# Side chains at the interface of a minibinder and its target

The target was a pyridoxamine 5'-phosphate oxidase family protein from Actinomycetota.

Target sequence: MATWRAFEEEAPELAAEVKRRFLAHETHVLATLRRDGSPRVSGSEVAFHGPDLTFGSMPDARKADDLRRDGRCAIHAHPSDGDAKIAGVAEELTDPAARAAAGAEPEGEDYAFRLELTDAVLTTVDQERQLLIVRLWRPGRGVHVTERA

Starting binder sequence: MSFLEEFKEKLPDDYKFEKKGNKTIIKLGKIELEFDQDISEAMAVYRAISTLSTFDIKFGDFDFEEFYDKIVN

The two are predicted to dock like this:
């Protein structure tokens, strides 16, 4: 697993485009696991603080309960002419200073997480060739590019 | 064969695709994924496969992680 900064250092062009897509819209799509193992899809904002991608929401969000039970998650940037996905494990920020750095009240009831990344995938459409262009990054493995019909 | 065609061949009886207003819905047996956006069936399926592969979810003998790996690797 890696920080957002590690992603930027290992794959600067891919990380820049993924970040651009996240910054282009306020709300993105977060997938978490319910108690019964089924997926939950909900809205989430993201922020970039120092080396980290962070996210959080209002105190009574069911997605926070999901993440405390099982931190596995994925965030898809707001839908556009392709898809930008980051995936990994959410680490809850409980220290007041860490919470403040992520834009949360230091001792508030809202939740705050940072994402420890396992992979990032950028998918774009080549209209001339009618192909998906898929760019996959995994920590320490560089960027793998494939084309799919 | 496109990935959408291949996906449908492997799960023909359990897959349903619906649009309701500006929402797009994918159903796979008991699993339901709703996207609050009007997106193409191919993109909806791709996002569903991508999401389900993150959690190592299996559906019968179908393995979403294995299928997703064929698309992205």
């Amino acid at each position: 697993m890696a920080t957002w900064r590690a992603f930027e250092e290992e794959a600067p062009e891919l990380a820049a485009e993924v970040k651009r897509r996240f910054l282009a819209h306020e709300t993105h799509v977060l997938a978490t696991l319910r108690r019964d193992g089924s997926p939950r899809v909900s809205g989430s904002e993201v922020a970039f603080h120092g080396p980290d991608l962070t996210f959080g929401s209002m105190p009574d969000a069911r997605k926070a309960d999901d993440l405390r039970r099982d931190g596995r998650c994925a965030i898809h940037a707001h839908p556009s002419d392709g898809d930008a996905k980051i995936a990994g494990v959410a680490e809850e920020l409980t220290d007041p200073a860490a919470r403040a750095a992520a834009g949360a009240e230091p001792e508030g009831e809202d939740y705050a997480f940072r994402l420890e990344l396992t992979d990032a995938v950028l998918t774009t459409v080549d209209q001339e060739r009618q192909l998906l262009i898929v760019r996959l990054w995994r920590p320490g493995r560089g960027v793998h590019v494939t084309e799919r019909a | 064969m496109s990935f959408l065609e291949e996906f449908k061949e492997k799960l023909p009886d359990d897959y349903k695709f619906e649009k309701k207003g500006n929402k797009t819905i994918i159903k796979l047996g008991k699993i339901e994924l709703e996207f609050d956006q009007d997106i193409s069936e191919a993109m909806a399926v791709y996002r569903a496969i991508s999401t389900l592969s993150t959690f190592d979810i299996k559906f019968g003998d179908f393995d979403f992680e294995e299928f997703y790996d064929k698309i992205v690797n």

All structures and binding effects described here were computed, and would need to be confirmed by experiment.

## Helix 2 and the binder's C-terminal end

The first mutant, M43->T, replaced a methionine in binder helix 2 that rested against target G82. Compared with the starting design, the computed effect on binding was strongly positive. T43 only grazed target D83, but binder F35, Y46 and S50 gained contacts with target V41, D83 and H76, respectively, while some other contacts lapsed. The shorter side chain may have let its neighbors settle more favorably. The mutation was carried forward.

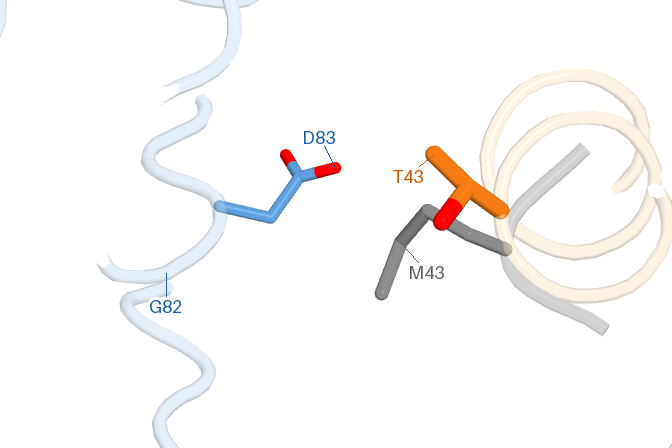
M43->T beside target G82 and D83, with the old side chain gray, the new one orange and target residues blue. In every panel, a dashed line is a polar contact in that particular model; the text counts only contacts that most of the models share.

One turn along the helix, Y46->Q replaced a tyrosine that lay against target D83 and hydrogen-bonded to target T123. There was reason to expect much weaker binding than with the best design so far. Glutamine kept the hydrogen bond but lost the contact with D83, suggesting that the ring's broad surface mattered beyond the polar tip.

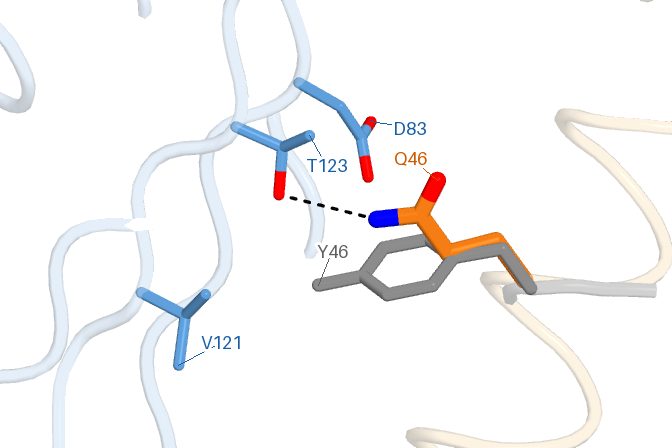
Y46->Q with target D83, V121 and T123.

F55->W enlarged a helix 2 phenylalanine nestled among target A31, T32, L33, P39, R72 and C73. By the model's reckoning, this mutant was a far weaker binder than the best design so far. It could not be placed reliably on the target, possibly because the double ring was too large for the pocket.

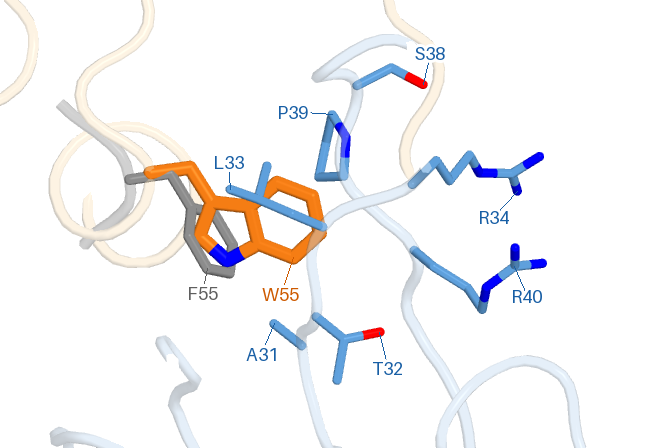
F55->W overlaid on the earlier design's pose, near target A31, T32, L33 and P39.

F55->Y/N73->E added a hydroxyl to the same ring and made an acid of the binder's terminal asparagine, whose backbone hydrogen-bonded to target H144. The mutant was predicted to perform much worse than the best design so far. No dependable bound arrangement emerged. Burying a hydroxyl may have been costly, but its effect could not be separated from that of the new charge.

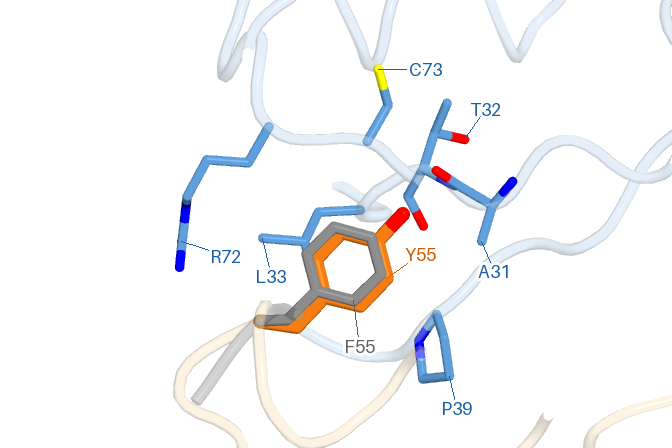
F55->Y overlaid on the earlier design's pose, among target A31, T32, L33, P39, R72 and C73.

In binder helix 3, V72->F replaced a valine touching target V121 and V134. Relative to the best design so far, the computed outcome was strongly negative. The ring only brushed target T146 and R148, and binder K70 lost its backbone hydrogen bond to R148. Phenylalanine was probably too bulky to sit against the target's valines.

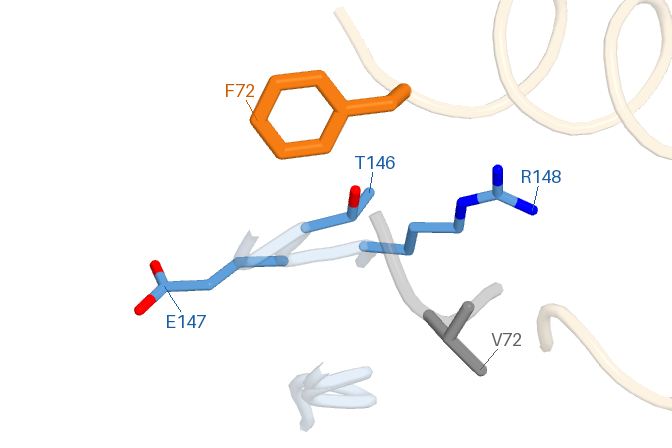
V72->F near target T146, E147 and R148, with the old binder overlaid on the new pose.

## The target's P79 loop and the strands of the binding site

I39->L changed the branching of a binder loop residue that touched target P79. The predictions gave reason to expect stronger binding than with the best design so far. Leucine still met P79, while binder Q37 gained contact with target H78 and binder D69 formed a salt bridge with target R138. The new shape may have eased the loop into a better position. L39 was kept alongside T43.

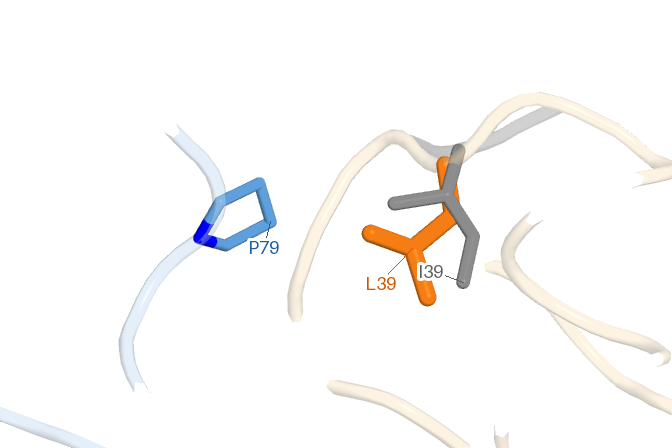
I39->L beside target P79.

R47->L/V72->S altered helices 2 and 3 together. Binder R47 had lain along target H76 and P79, hydrogen-bonded to the backbone of target A77 and formed a salt bridge with target D83, while binder V72 had touched target V134. The model rated this mutant a weaker binder than the best design so far. Leucine retained only the H76 contact, and serine made no lasting contact. Either the missing charge pair or the missing hydrophobic contact could have been responsible.

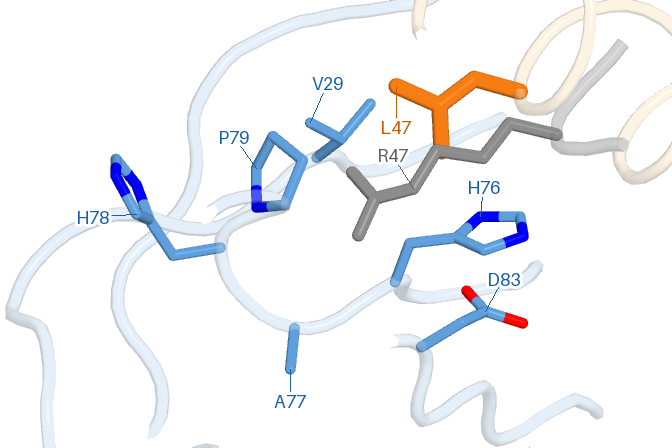
R47->L with target H76, A77, P79 and D83.

E34->W/N73->L made two peripheral residues hydrophobic. E34, in binder strand 3, had grazed target V41, and binder N73 had lightly touched target L136, R138, H144 and T146. Against the target, the mutant's predicted performance fell far below that of the best design so far. Its placement was too uncertain for contacts to explain the loss or implicate either mutation.

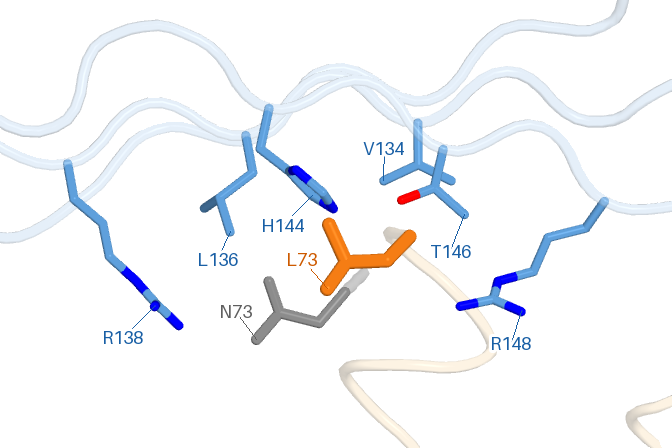
N73->L overlaid on the earlier design's pose, near target L136, R138, H144 and T146.

I71->L reshaped a helix 3 residue that only skimmed target V134 and R148. Computed against the best design so far, the change was negative for binding. Leucine made fuller contact with R148, while binder T54 lost contact with target C73. A local gain may have disturbed the fit elsewhere, although the contacts offered no firm explanation.

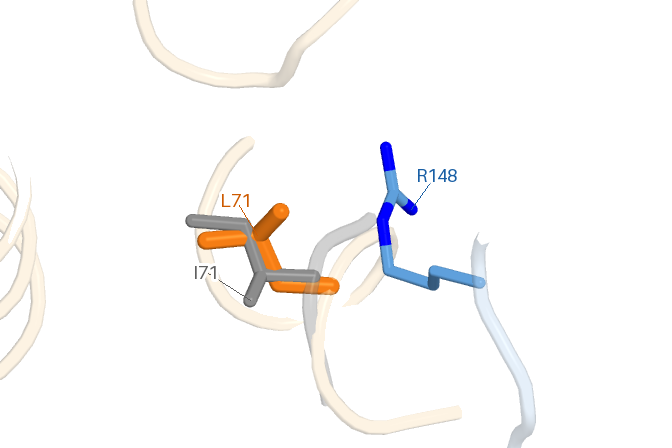
I71->L beside target R148.

R47->Q put a neutral amide in place of the arginine that engaged target H76, A77, P79 and D83. Binding was expected to be much weaker than with the best design so far. Glutamine touched H76 and hydrogen-bonded to D83, but the salt bridge and the contacts with A77 and P79 were gone. Arginine's charge, and perhaps its reach, appeared to matter.

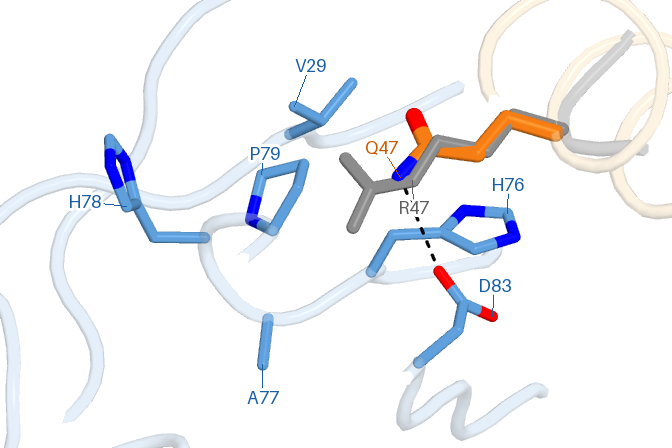
R47->Q with target H76, A77, P79 and D83.

Q37->H replaced a binder loop glutamine that lay against target H78 and P79 and hydrogen-bonded to H78. By the model's reckoning, the mutant bound far more weakly than the best design so far. Histidine touched both residues but lacked the hydrogen bond, and distant contacts rearranged. Its rigid ring probably could not position a polar group as the flexible glutamine had.

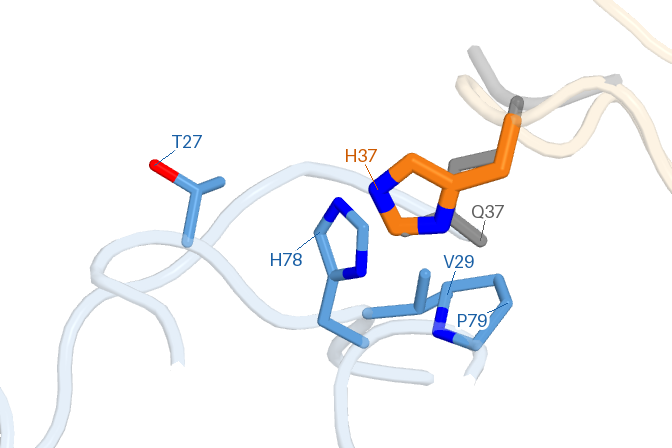
Q37->H with target T27, V29, H78 and P79.

R47->Y substituted an aromatic side chain for the arginine that spanned target H76, A77 and P79 and paired with target D83. This mutant was predicted to perform far worse than the best design so far. Tyrosine touched target V29, H76 and P79 and hydrogen-bonded to both D83 and the A77 backbone, but it could form no salt bridge. Binder Q37 also lost its close fit against target H78 and P79. Size and hydrogen bonding seemed to be no substitute for positive charge.

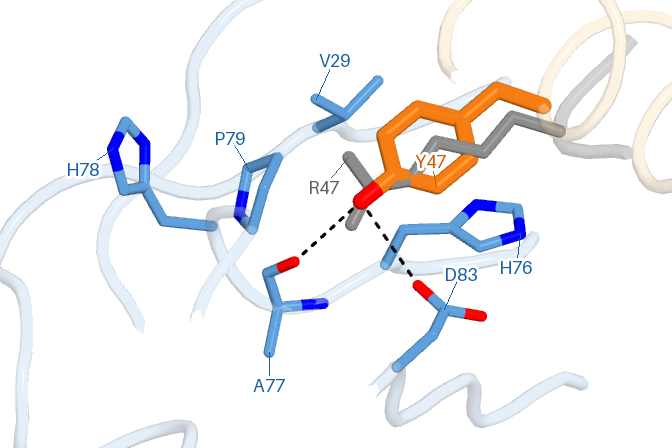
R47->Y with target V29, H76, A77, P79 and D83.

## The pocket at target A31 and the wider strand surface

F55->K placed a flexible, charged side chain where the phenyl ring had sat among target A31, T32, L33, P39, R72 and C73. Set against the best design so far, the computed effect was strongly negative. No reliable binding mode was found. Together with the tryptophan and tyrosine mutants, this suggested a pocket suited to a nonpolar group of phenylalanine's size.

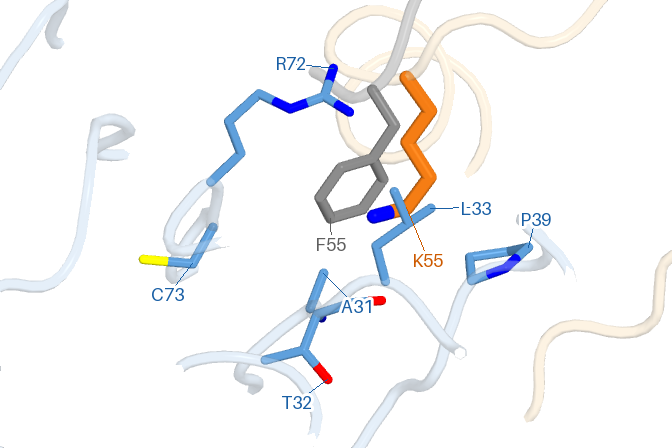
F55->K overlaid on the earlier design's pose, among target A31, T32, L33, P39, R72 and C73.

T51->I/E65->K changed a helix 2 threonine that grazed target A31, P39 and H76, and a helix 3 glutamate with no persistent target contact. There was reason to expect stronger binding than with the best design so far. I51 settled against target A31, while K65 remained unengaged. Binder L33 gained contact with target V41, and target R138 traded its salt bridge with binder D69 for a hydrogen bond with binder N73. Better hydrophobic filling and the charge reversal were both possible causes, since neither was tested alone. Both mutations were carried forward.

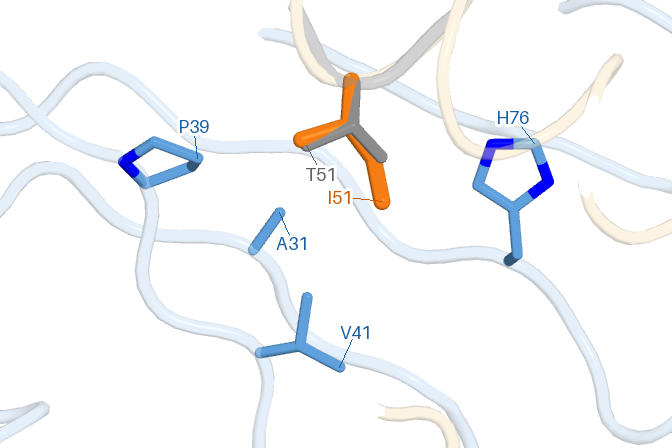
T51->I with target A31, P39, V41 and H76.

I57->T put a smaller, polar residue in the binder loop after helix 2, where isoleucine had brushed target G37 and P39. In the model's estimate, this mutant was a weaker binder than the best design so far. Threonine made no consistent contact, suggesting that even light hydrophobic cover at the pocket's rim was useful.

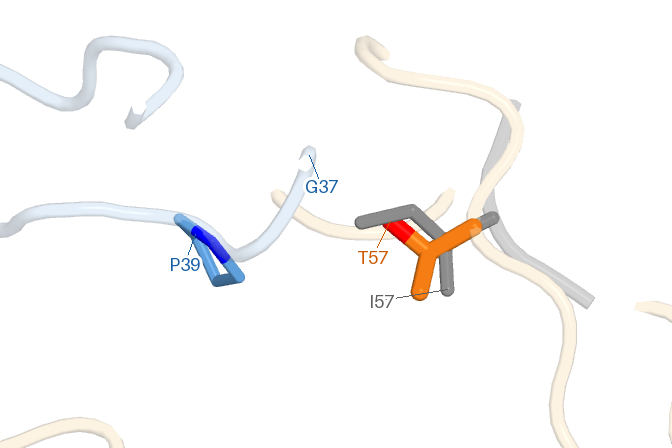
I57->T beside target G37 and P39.

S50->N/N73->F replaced a helix 2 serine that hydrogen-bonded to target H76 and K85, and the terminal asparagine that bonded to target R138 and, through the backbone, target H144. Against the target, the mutant was predicted to perform worse than the best design so far. N50 touched H76 and K85 but bonded only to K85, while F73 lay against target L136, R138 and H144 without the former bonds. The added surface contact apparently did not repay the lost hydrogen bonds, though neither mutation could be blamed alone.

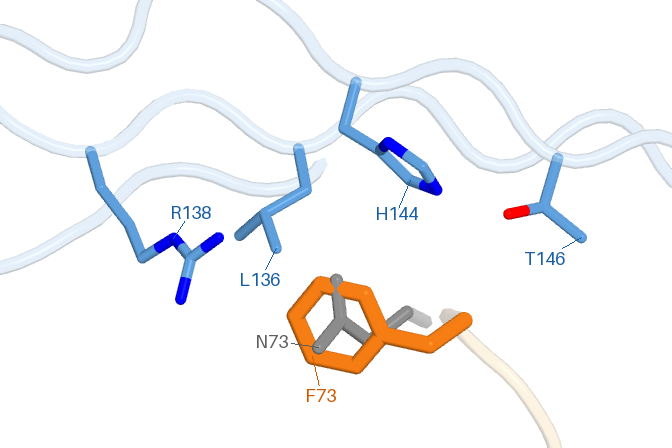
N73->F with target L136, R138, H144 and T146.

## The interface as a whole

The best design overall carried I39->L/M43->T/T51->I/E65->K. It was predicted to bind far better than the starting design, and its interface was modelled with confidence.

Final binder sequence: MSFLEEFKEKLPDDYKFEKKGNKTIIKLGKIELEFDQDLSEATAVYRAISILSTFDIKFGDFDFKEFYDKIVN

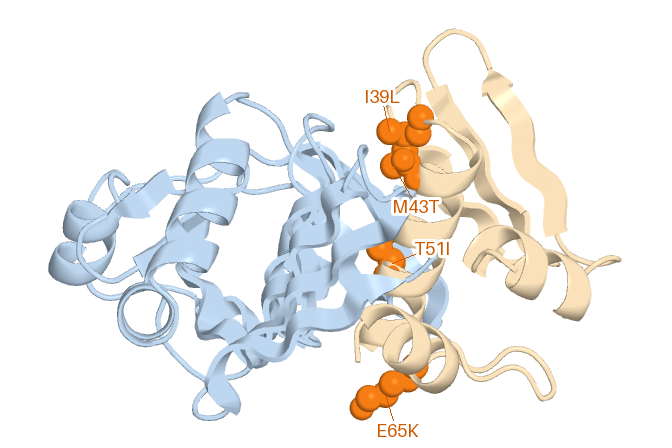
The final complex, with the target pale blue, the binder pale orange and side chains that differ from the start as orange spheres.

The predictions favored a hydrophobic center built on binder F55, in the pocket around target A31, L33 and P39, with isoleucine at binder position 57 on its rim. Beside it, they favored specific polar pairings: binder R47 with target D83, and binder Q37 with target H78. Tyrosine was preferred to glutamine at binder position 46, and compact aliphatic residues, I71 and V72, suited the end of helix 3. Leucine at 39 and the small threonine at 43 appeared to help their neighbors fit. Support for binder I51 and K65, and for the hydrogen-bonding S50 and N73, came only from paired mutations.

The binder changes that the predictions disfavored were extra bulk or charge at 55, a neutral residue at 47, histidine at 37, glutamine at 46, threonine at 57, leucine at 71 and a large ring at 72.